Sequence changes in a minibinder directed at a Thermoprotei sulfurtransferase of the TusA family

Target (possibly one domain of the protein): MDPQRIVTLDTRGQLCPKPFIELVKVFMKLGGSGVVRIYTDDETCVNVIPRHAEEVGFQVLSIERREGFIEIVVKMEGGL

Starting binder, 88 residues: NVVMRNKFLLLKVALIIIEYNTPPDGDVREEYRRRAEELERRVERVEGDPEEVLDIIEELIEVAPGKSAEGTRDLLEFIRELREEARQ

In silico complex, binder last:
Amino acid sequence: MDPQRIVTLDTRGQLCPKPFIELVKVFMKLGGSGVVRIYTDDETCVNVIPRHAEEVGFQVLSIERREGFIEIVVKMEGGL
Amino acid sequence: NVVMRNKFLLLKVALIIIEYNTPPDGDVREEYRRRAEELERRVERVEGDPEEVLDIIEELIEVAPGKSAEGTRDLLEFIRELREEARQ
């Protein structure tokens, strides 16, 4: 049993910076804290998402290349 | 209200999207950065008025230099959704 919920956000087929905007939308819906697993197939996003997530105060937990896409896990710590 | 809780996050996101679309020109980027600092101070002073926060962010977007509107369009659509939620 997974004691933490991880929200999966699939942005394959989208070009950056749109996937980063979608990540922010999820963060705001989660009330400012949570973990989001984002999928992207845009090679630009490999650098864009982690860099900008850290700029706004999110924590990048992992970046992994899968078959045909990239998985980035982001922890969002904003809600008080 | 979700906008008031995230007013600085939304401002930072807007700045990031605009810089992503802005050509690397030191003079243009420096002038824009100075304007962004002014708008950040305005946003800091907004209390209990989510539409004023969104108006300031839209002002930043409207005056920004840039060649592409793709990320900007998505951001403006998100702002429109937030404005609708703030009204009802």

The site was a largely helical face of the target, with a hydrophobic patch (Pro17, Phe20, Ile21, Val24, Met28, Val56 and the loop residue Phe58) and the polar residues Lys18, Lys25, Arg51, His52 and Glu55. The binder met it with helices 1 and 4. All structures and binding outcomes described here were computed, not measured. Each candidate was made from, and compared with, the parent sequence, meaning the best design at that point.

1. For p.Asn6Ile, predicted binding was far weaker than that of the parent sequence. Binder Asn6, in helix 1, had rested against target Met28. The candidate could not be placed reliably on the target, so no new contacts were available to explain the loss. A side chain branched at the β-carbon, close to the backbone, may have fitted poorly here.

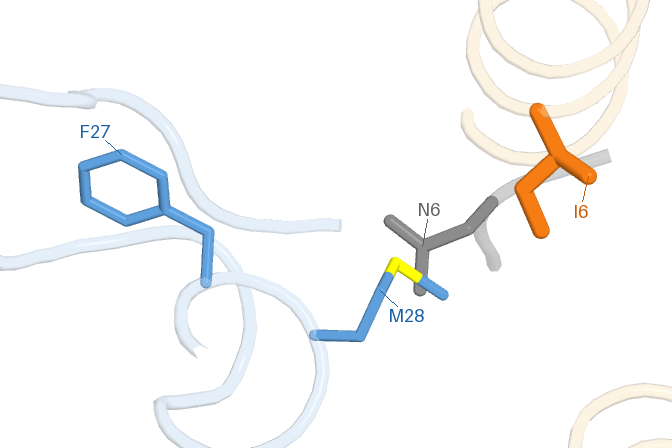
Close-up of p.Asn6Ile, with the old side chain in gray, the new one in orange, and target Phe27 and Met28 in blue. In every panel, a dashed line is a polar contact in that particular model; a bond that most other predictions lack is treated as absent in the text.

2. With p.Gly71Ala, modelled binding held. Binder Gly71, in helix 4, had only grazed target Pro17 and Ile21, whereas alanine packed against Pro17. The added methyl group apparently buried too little surface to matter, and the change was not kept.

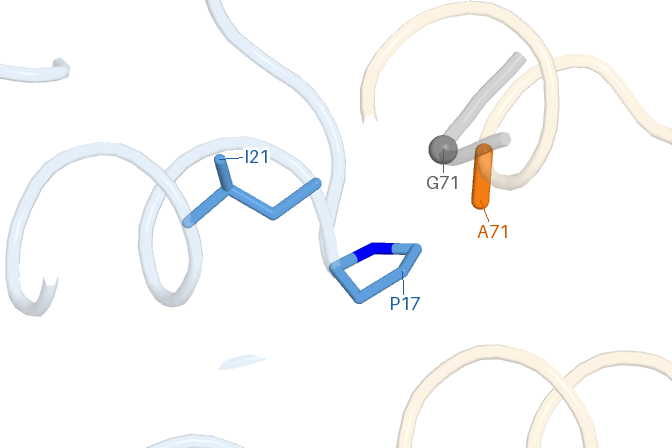
The p.Gly71Ala change with target Pro17 and Ile21.

3. The predicted interface for p.Lys12Arg was better than that of the parent sequence. Binder Lys12, in helix 1, had scarcely reached target Glu55 and Val56; arginine hydrogen-bonded to the Glu55 backbone and lay against Val56. Its longer reach and hydrogen-bonding guanidinium group plausibly suited this spot. Nearby, target Phe20 exchanged binder Ile16 for Ile17, and binder Tyr20 left target Cys16 for Arg51 and His52. This candidate became the parent sequence.

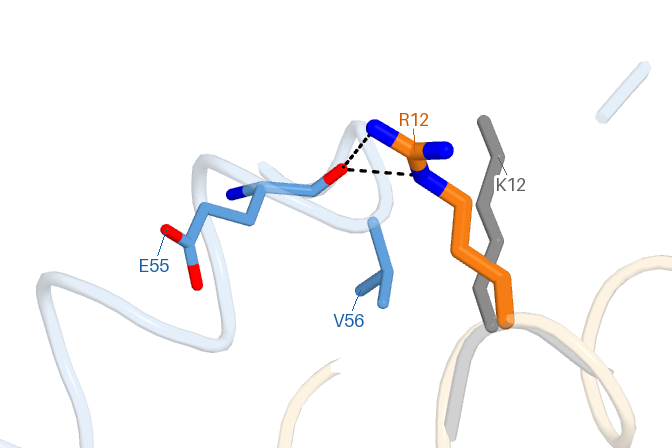
The p.Lys12Arg change with target Glu55 and Val56.

4. With p.Val13Ile + p.Ile16Arg, the computed interaction suffered. In binder helix 1, Ile13 retained valine's contacts with target Phe20 and Val24. Ile16 had touched target His52, Glu55 and Val56, but Arg16 kept only Glu55, without a salt bridge, and binder Arg12 also lost Val56. Thinner packing may have been responsible, although the two changes were not separated. Neither was kept.

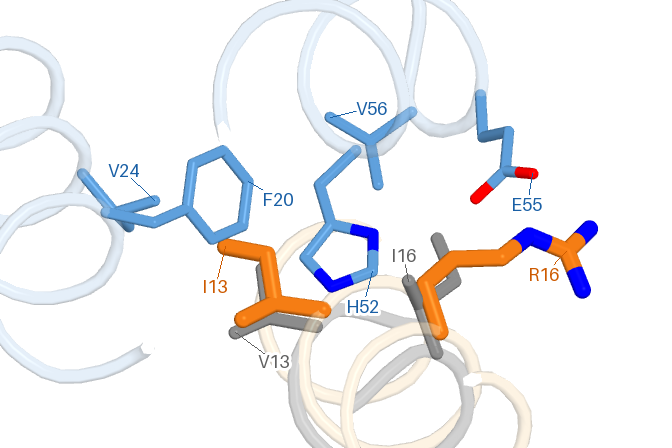
The p.Val13Ile + p.Ile16Arg changes with target Phe20, Val24, His52, Glu55 and Val56.

5. With p.Leu9Val, predicted binding came out far weaker than for the parent sequence. Binder Leu9, in helix 1, had packed against target Val56, while the shorter valine only brushed Val56 and Phe58. Contacts shifted elsewhere, but gains such as a salt bridge from binder Asp74 to target Lys18 did not compensate. Leucine's reach into the hydrophobic patch seemed important, and it was retained.

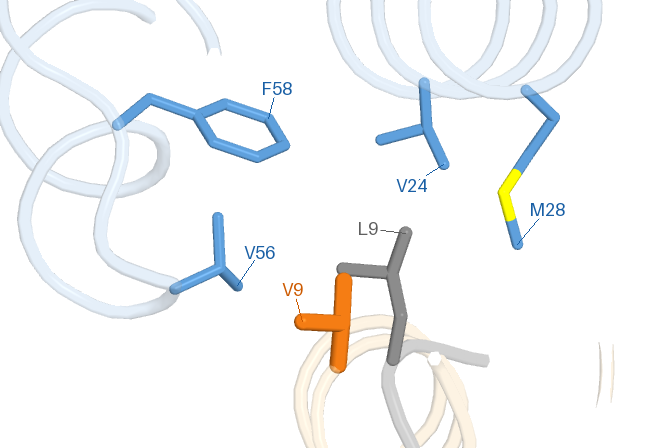
The p.Leu9Val change with target Val24, Met28, Val56 and Phe58.

6. The p.Glu81Asp candidate was predicted to be a weaker binder. Binder Glu81, in helix 4, had formed a salt bridge with target Lys25; aspartate made no lasting target contact, and some helix 1 contacts also rearranged. Aspartate has the same charge but one less methylene group, which suggested that the pairing depended on length. Glu81 stayed.

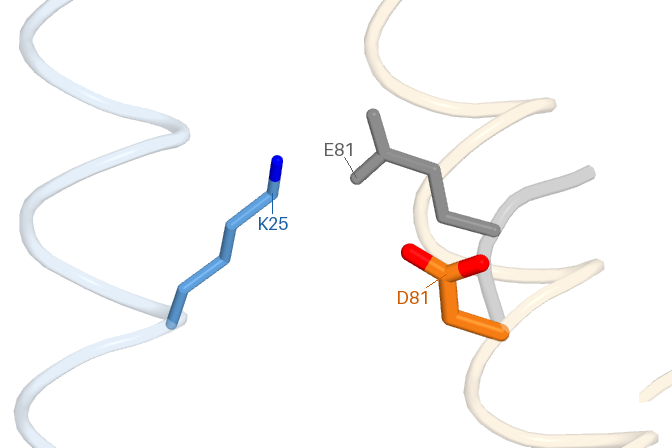
The p.Glu81Asp change with target Lys25.

7. For p.Tyr20Ser + p.Glu30Arg, modelled binding was stronger than that of the parent sequence. Binder Tyr20, in helix 1, had lain against target Val48, Arg51 and His52, whereas serine only skimmed His52. Binder position 30, in helix 2, had no stable target contact before or after. The contacts did not explain the gain, and neither change could be credited alone. Both were carried forward.

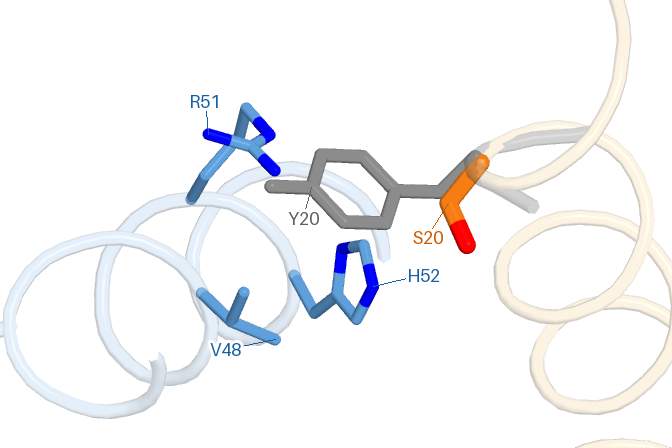
The p.Tyr20Ser change with target Val48, Arg51 and His52.

8. With p.Glu19Leu, predicted binding improved. Neither residue at this position in binder helix 1 made a persistent target contact, so the effect was presumably indirect. Leucine may have stabilized the helix, or losing a negative charge may have eased long-range repulsion from acidic target residues. The change joined the parent sequence.

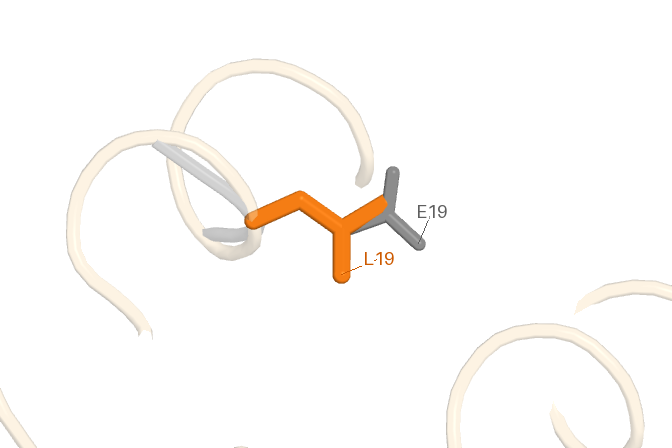
The p.Glu19Leu change, with no target residue near enough to be drawn.

9. The computed interface for p.Ile16Ala was about as good as that of the parent sequence. Like isoleucine, alanine at this helix 1 position contacted target His52 and Glu55. A large hydrophobic side chain therefore seemed unnecessary against this polar part of the site. The parent sequence kept Ile16.

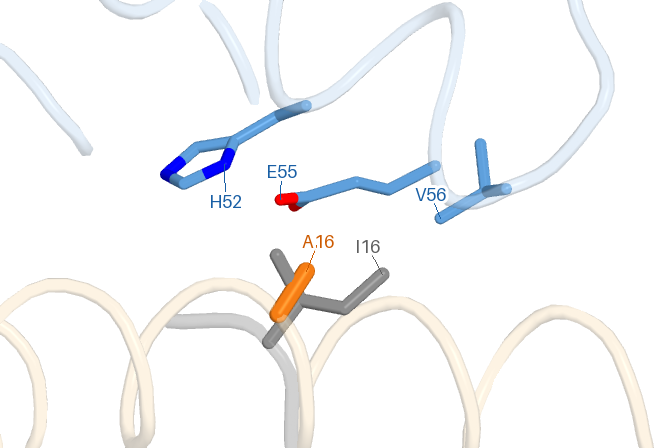
The p.Ile16Ala change with target His52, Glu55 and Val56.

10. With p.Asn21Glu + p.Glu85Arg, the modelled interaction was essentially unaffected. Neither original binder residue had engaged the target steadily. Glu21, in helix 1, just reached target Pro17, and Arg85, in helix 4, found no partner on the target, which probably left the new charges with little to contribute. Neither was adopted.

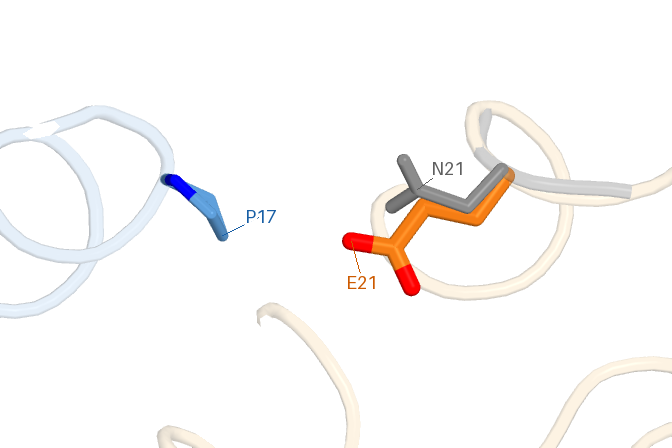
The p.Asn21Glu change with target Pro17.

11. With p.Arg12Ile, predicted binding came out far weaker than for the parent sequence. Binder Arg12 had rested on target Val56, but no dependable bound arrangement emerged for the candidate. Taken with the lysine comparison, this suggested that the position favored a long, flexible, positive side chain over a short, branched hydrophobic one. Arg12 was retained.

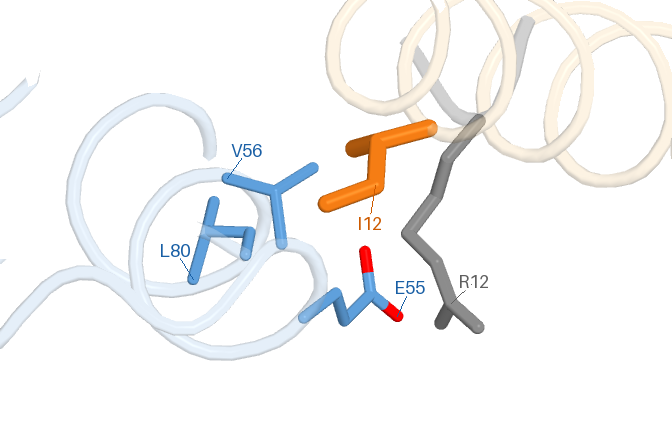
The p.Arg12Ile candidate laid onto the pose of the parent sequence, with target Glu55, Val56 and Leu80.

12. The p.Glu47Arg + p.Ser68Pro candidate was predicted to bind about as well as the parent sequence. Both positions lay in binder loops and lacked stable target contacts before and after. Reversing a charge and restricting the backbone there appeared to have little net effect on the interface, and both changes were dropped.

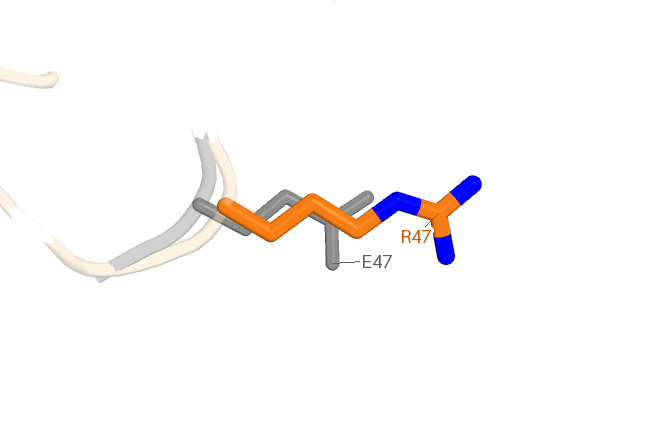
The p.Glu47Arg change, with no target residue near enough to be drawn.

13. For p.Asn21Glu + p.Lys67Pro, computed binding was on par with that of the parent sequence. Binder Glu21 again gained only a glancing contact with target Pro17, and loop position 67 did not engage the target as either lysine or proline. The parent sequence was left as it was.

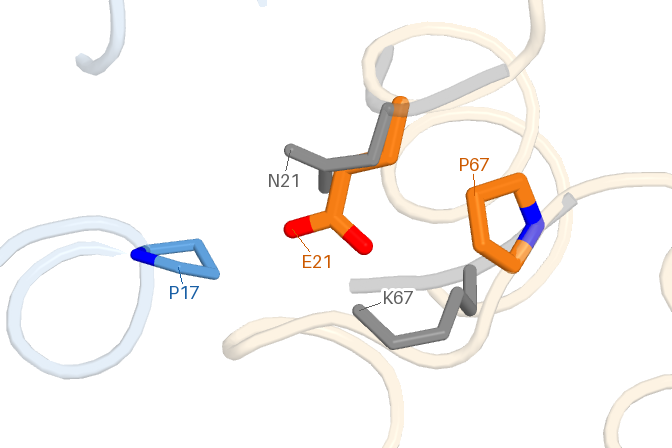
The p.Asn21Glu + p.Lys67Pro changes with target Pro17.

14. When p.Gly71Ala was made in the current parent sequence, predicted binding held. Alanine again firmed up glycine's marginal contact with target Pro17, and binder Ser20 gained a hydrogen bond to target Arg51. Exposed hydrogen bonds compete with water, which may explain why this one added little. The change was not kept.

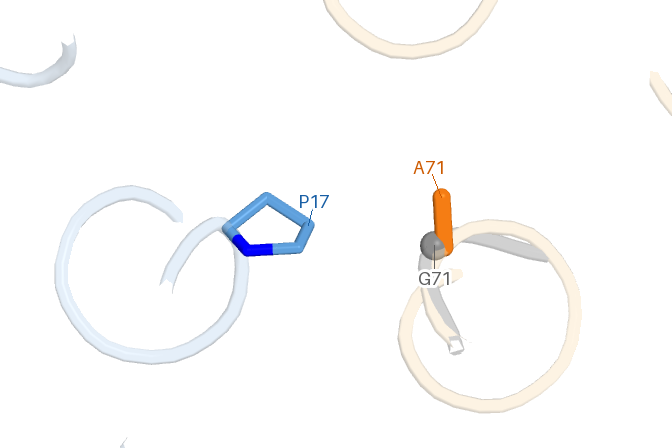
The p.Gly71Ala change with target Pro17.

15. The modelled interface for p.Asn6Met + p.Phe78Trp was roughly equal to that of the parent sequence. Binder Met6 kept asparagine's contact with target Met28 and added Gly31 and Gly32. In binder helix 4, Trp78 covered target Ile21, Val24 and Lys25, as phenylalanine had, and extended to Met28. The larger side chains seemed tolerated together, although opposing effects could have cancelled. Neither was carried forward.

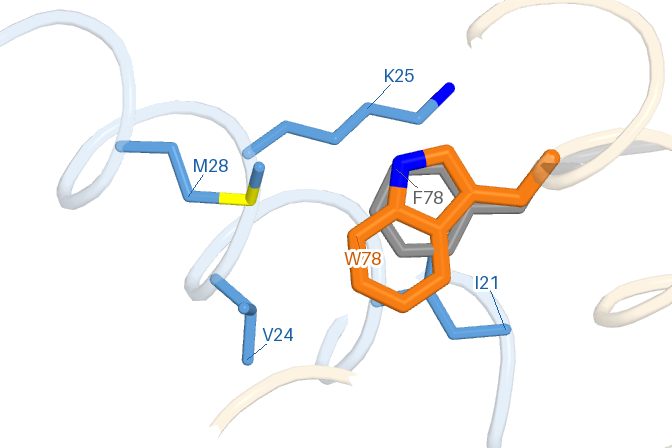
The p.Phe78Trp change with target Ile21, Val24, Lys25 and Met28.

16. With p.Phe8Leu, the predicted interaction was little changed. Although in binder helix 1, position 8 made no consistent target contact with either side chain, so its aromatic ring appeared dispensable. Binder Arg12 lost its packing against target Val56 at no evident cost. Phe8 remained in the parent sequence.

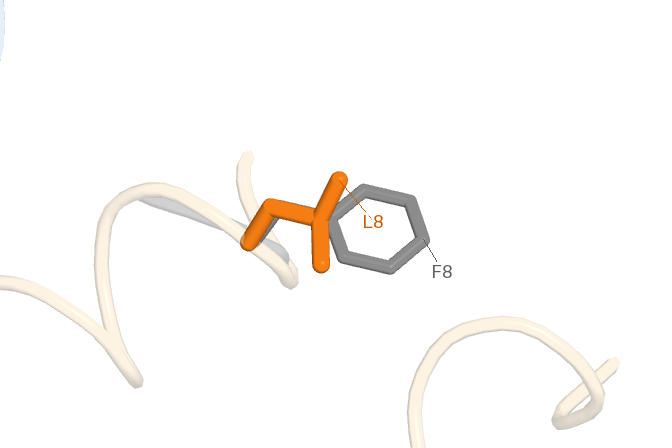
The p.Phe8Leu change, with no target residue near enough to be drawn.

17. With p.Gly71Ala + p.Asp74Glu, computed binding came out about equal to that of the parent sequence. Binder position 71 still only grazed target Pro17. Also in helix 4, Asp74 had lightly touched target Pro17, Lys18 and Ile21, whereas the longer glutamate packed against Lys18 and formed a salt bridge with it. Binder Ser20 again hydrogen-bonded to target Arg51. The cost of shedding water may have offset these polar gains, and neither change was kept.

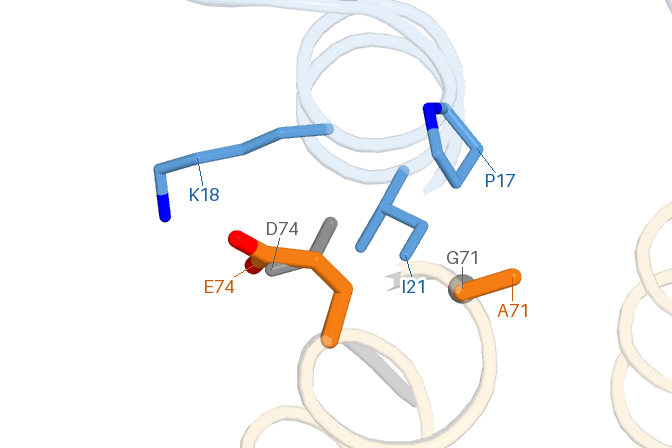
The p.Gly71Ala + p.Asp74Glu changes with target Pro17, Lys18 and Ile21.

18. The p.Ile16Met + p.Phe78Met candidate was predicted to be a weaker binder. Binder Met16 added target Phe20 and Val56 to the existing His52 and Glu55 contacts, while binder Ile17 lost Phe20. Binder Met78 kept target Ile21 and Lys25 but lost Val24, and binder Leu82 gained target Met28. Either removal of the aromatic ring or the rearrangement around Phe20 could have caused the decline. Both changes were discarded.

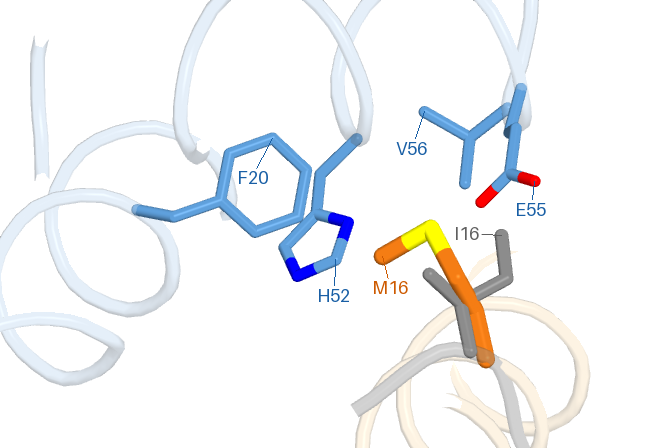
The p.Ile16Met change with target Phe20, His52, Glu55 and Val56.

The best design overall was candidate 8, which carried p.Lys12Arg + p.Glu19Leu + p.Tyr20Ser + p.Glu30Arg. Its predicted binding was far better than that of the starting binder, and its interface was modelled with confidence.

Final binder: NVVMRNKFLLLRVALIIILSNTPPDGDVRREYRRRAEELERRVERVEGDPEEVLDIIEELIEVAPGKSAEGTRDLLEFIRELREEARQ

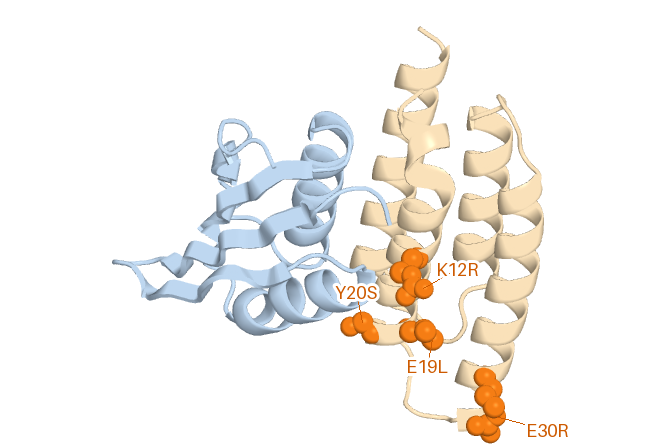
The whole final complex, with the target in pale blue, the binder in pale orange, and side chains that differ from the start as orange spheres.

Overall, the predictions favored a binder that covered the target's hydrophobic patch and reached its margins with long, charged side chains. In binder helix 1, Val2, Asn6 and Leu10 met target Met28; Leu9 met target Val56 and Phe58; and Val13 and Ile17 together covered target Pro17, Phe20, Ile21 and Val24. From helix 4, Phe78 lay across target Ile21, Val24 and Lys25.

The clearest predicted preferences in the binder were for leucine's hydrophobic reach at position 9, arginine at 12 beside target Val56, and glutamate at 81, long enough to pair with target Lys25. An aromatic residue at 78 appeared preferable, though only paired changes tested it, and alanine sufficed at 16. Leu19 and the combination of Ser20 with Arg30 were favored for reasons the contacts did not reveal, while extra contacts from positions 71 and 74 brought no clear benefit. The predictions argued against shortening the side chain at 9 or 81, against isoleucine at 6 or 12, and against the pairs p.Val13Ile + p.Ile16Arg and p.Ile16Met + p.Phe78Met.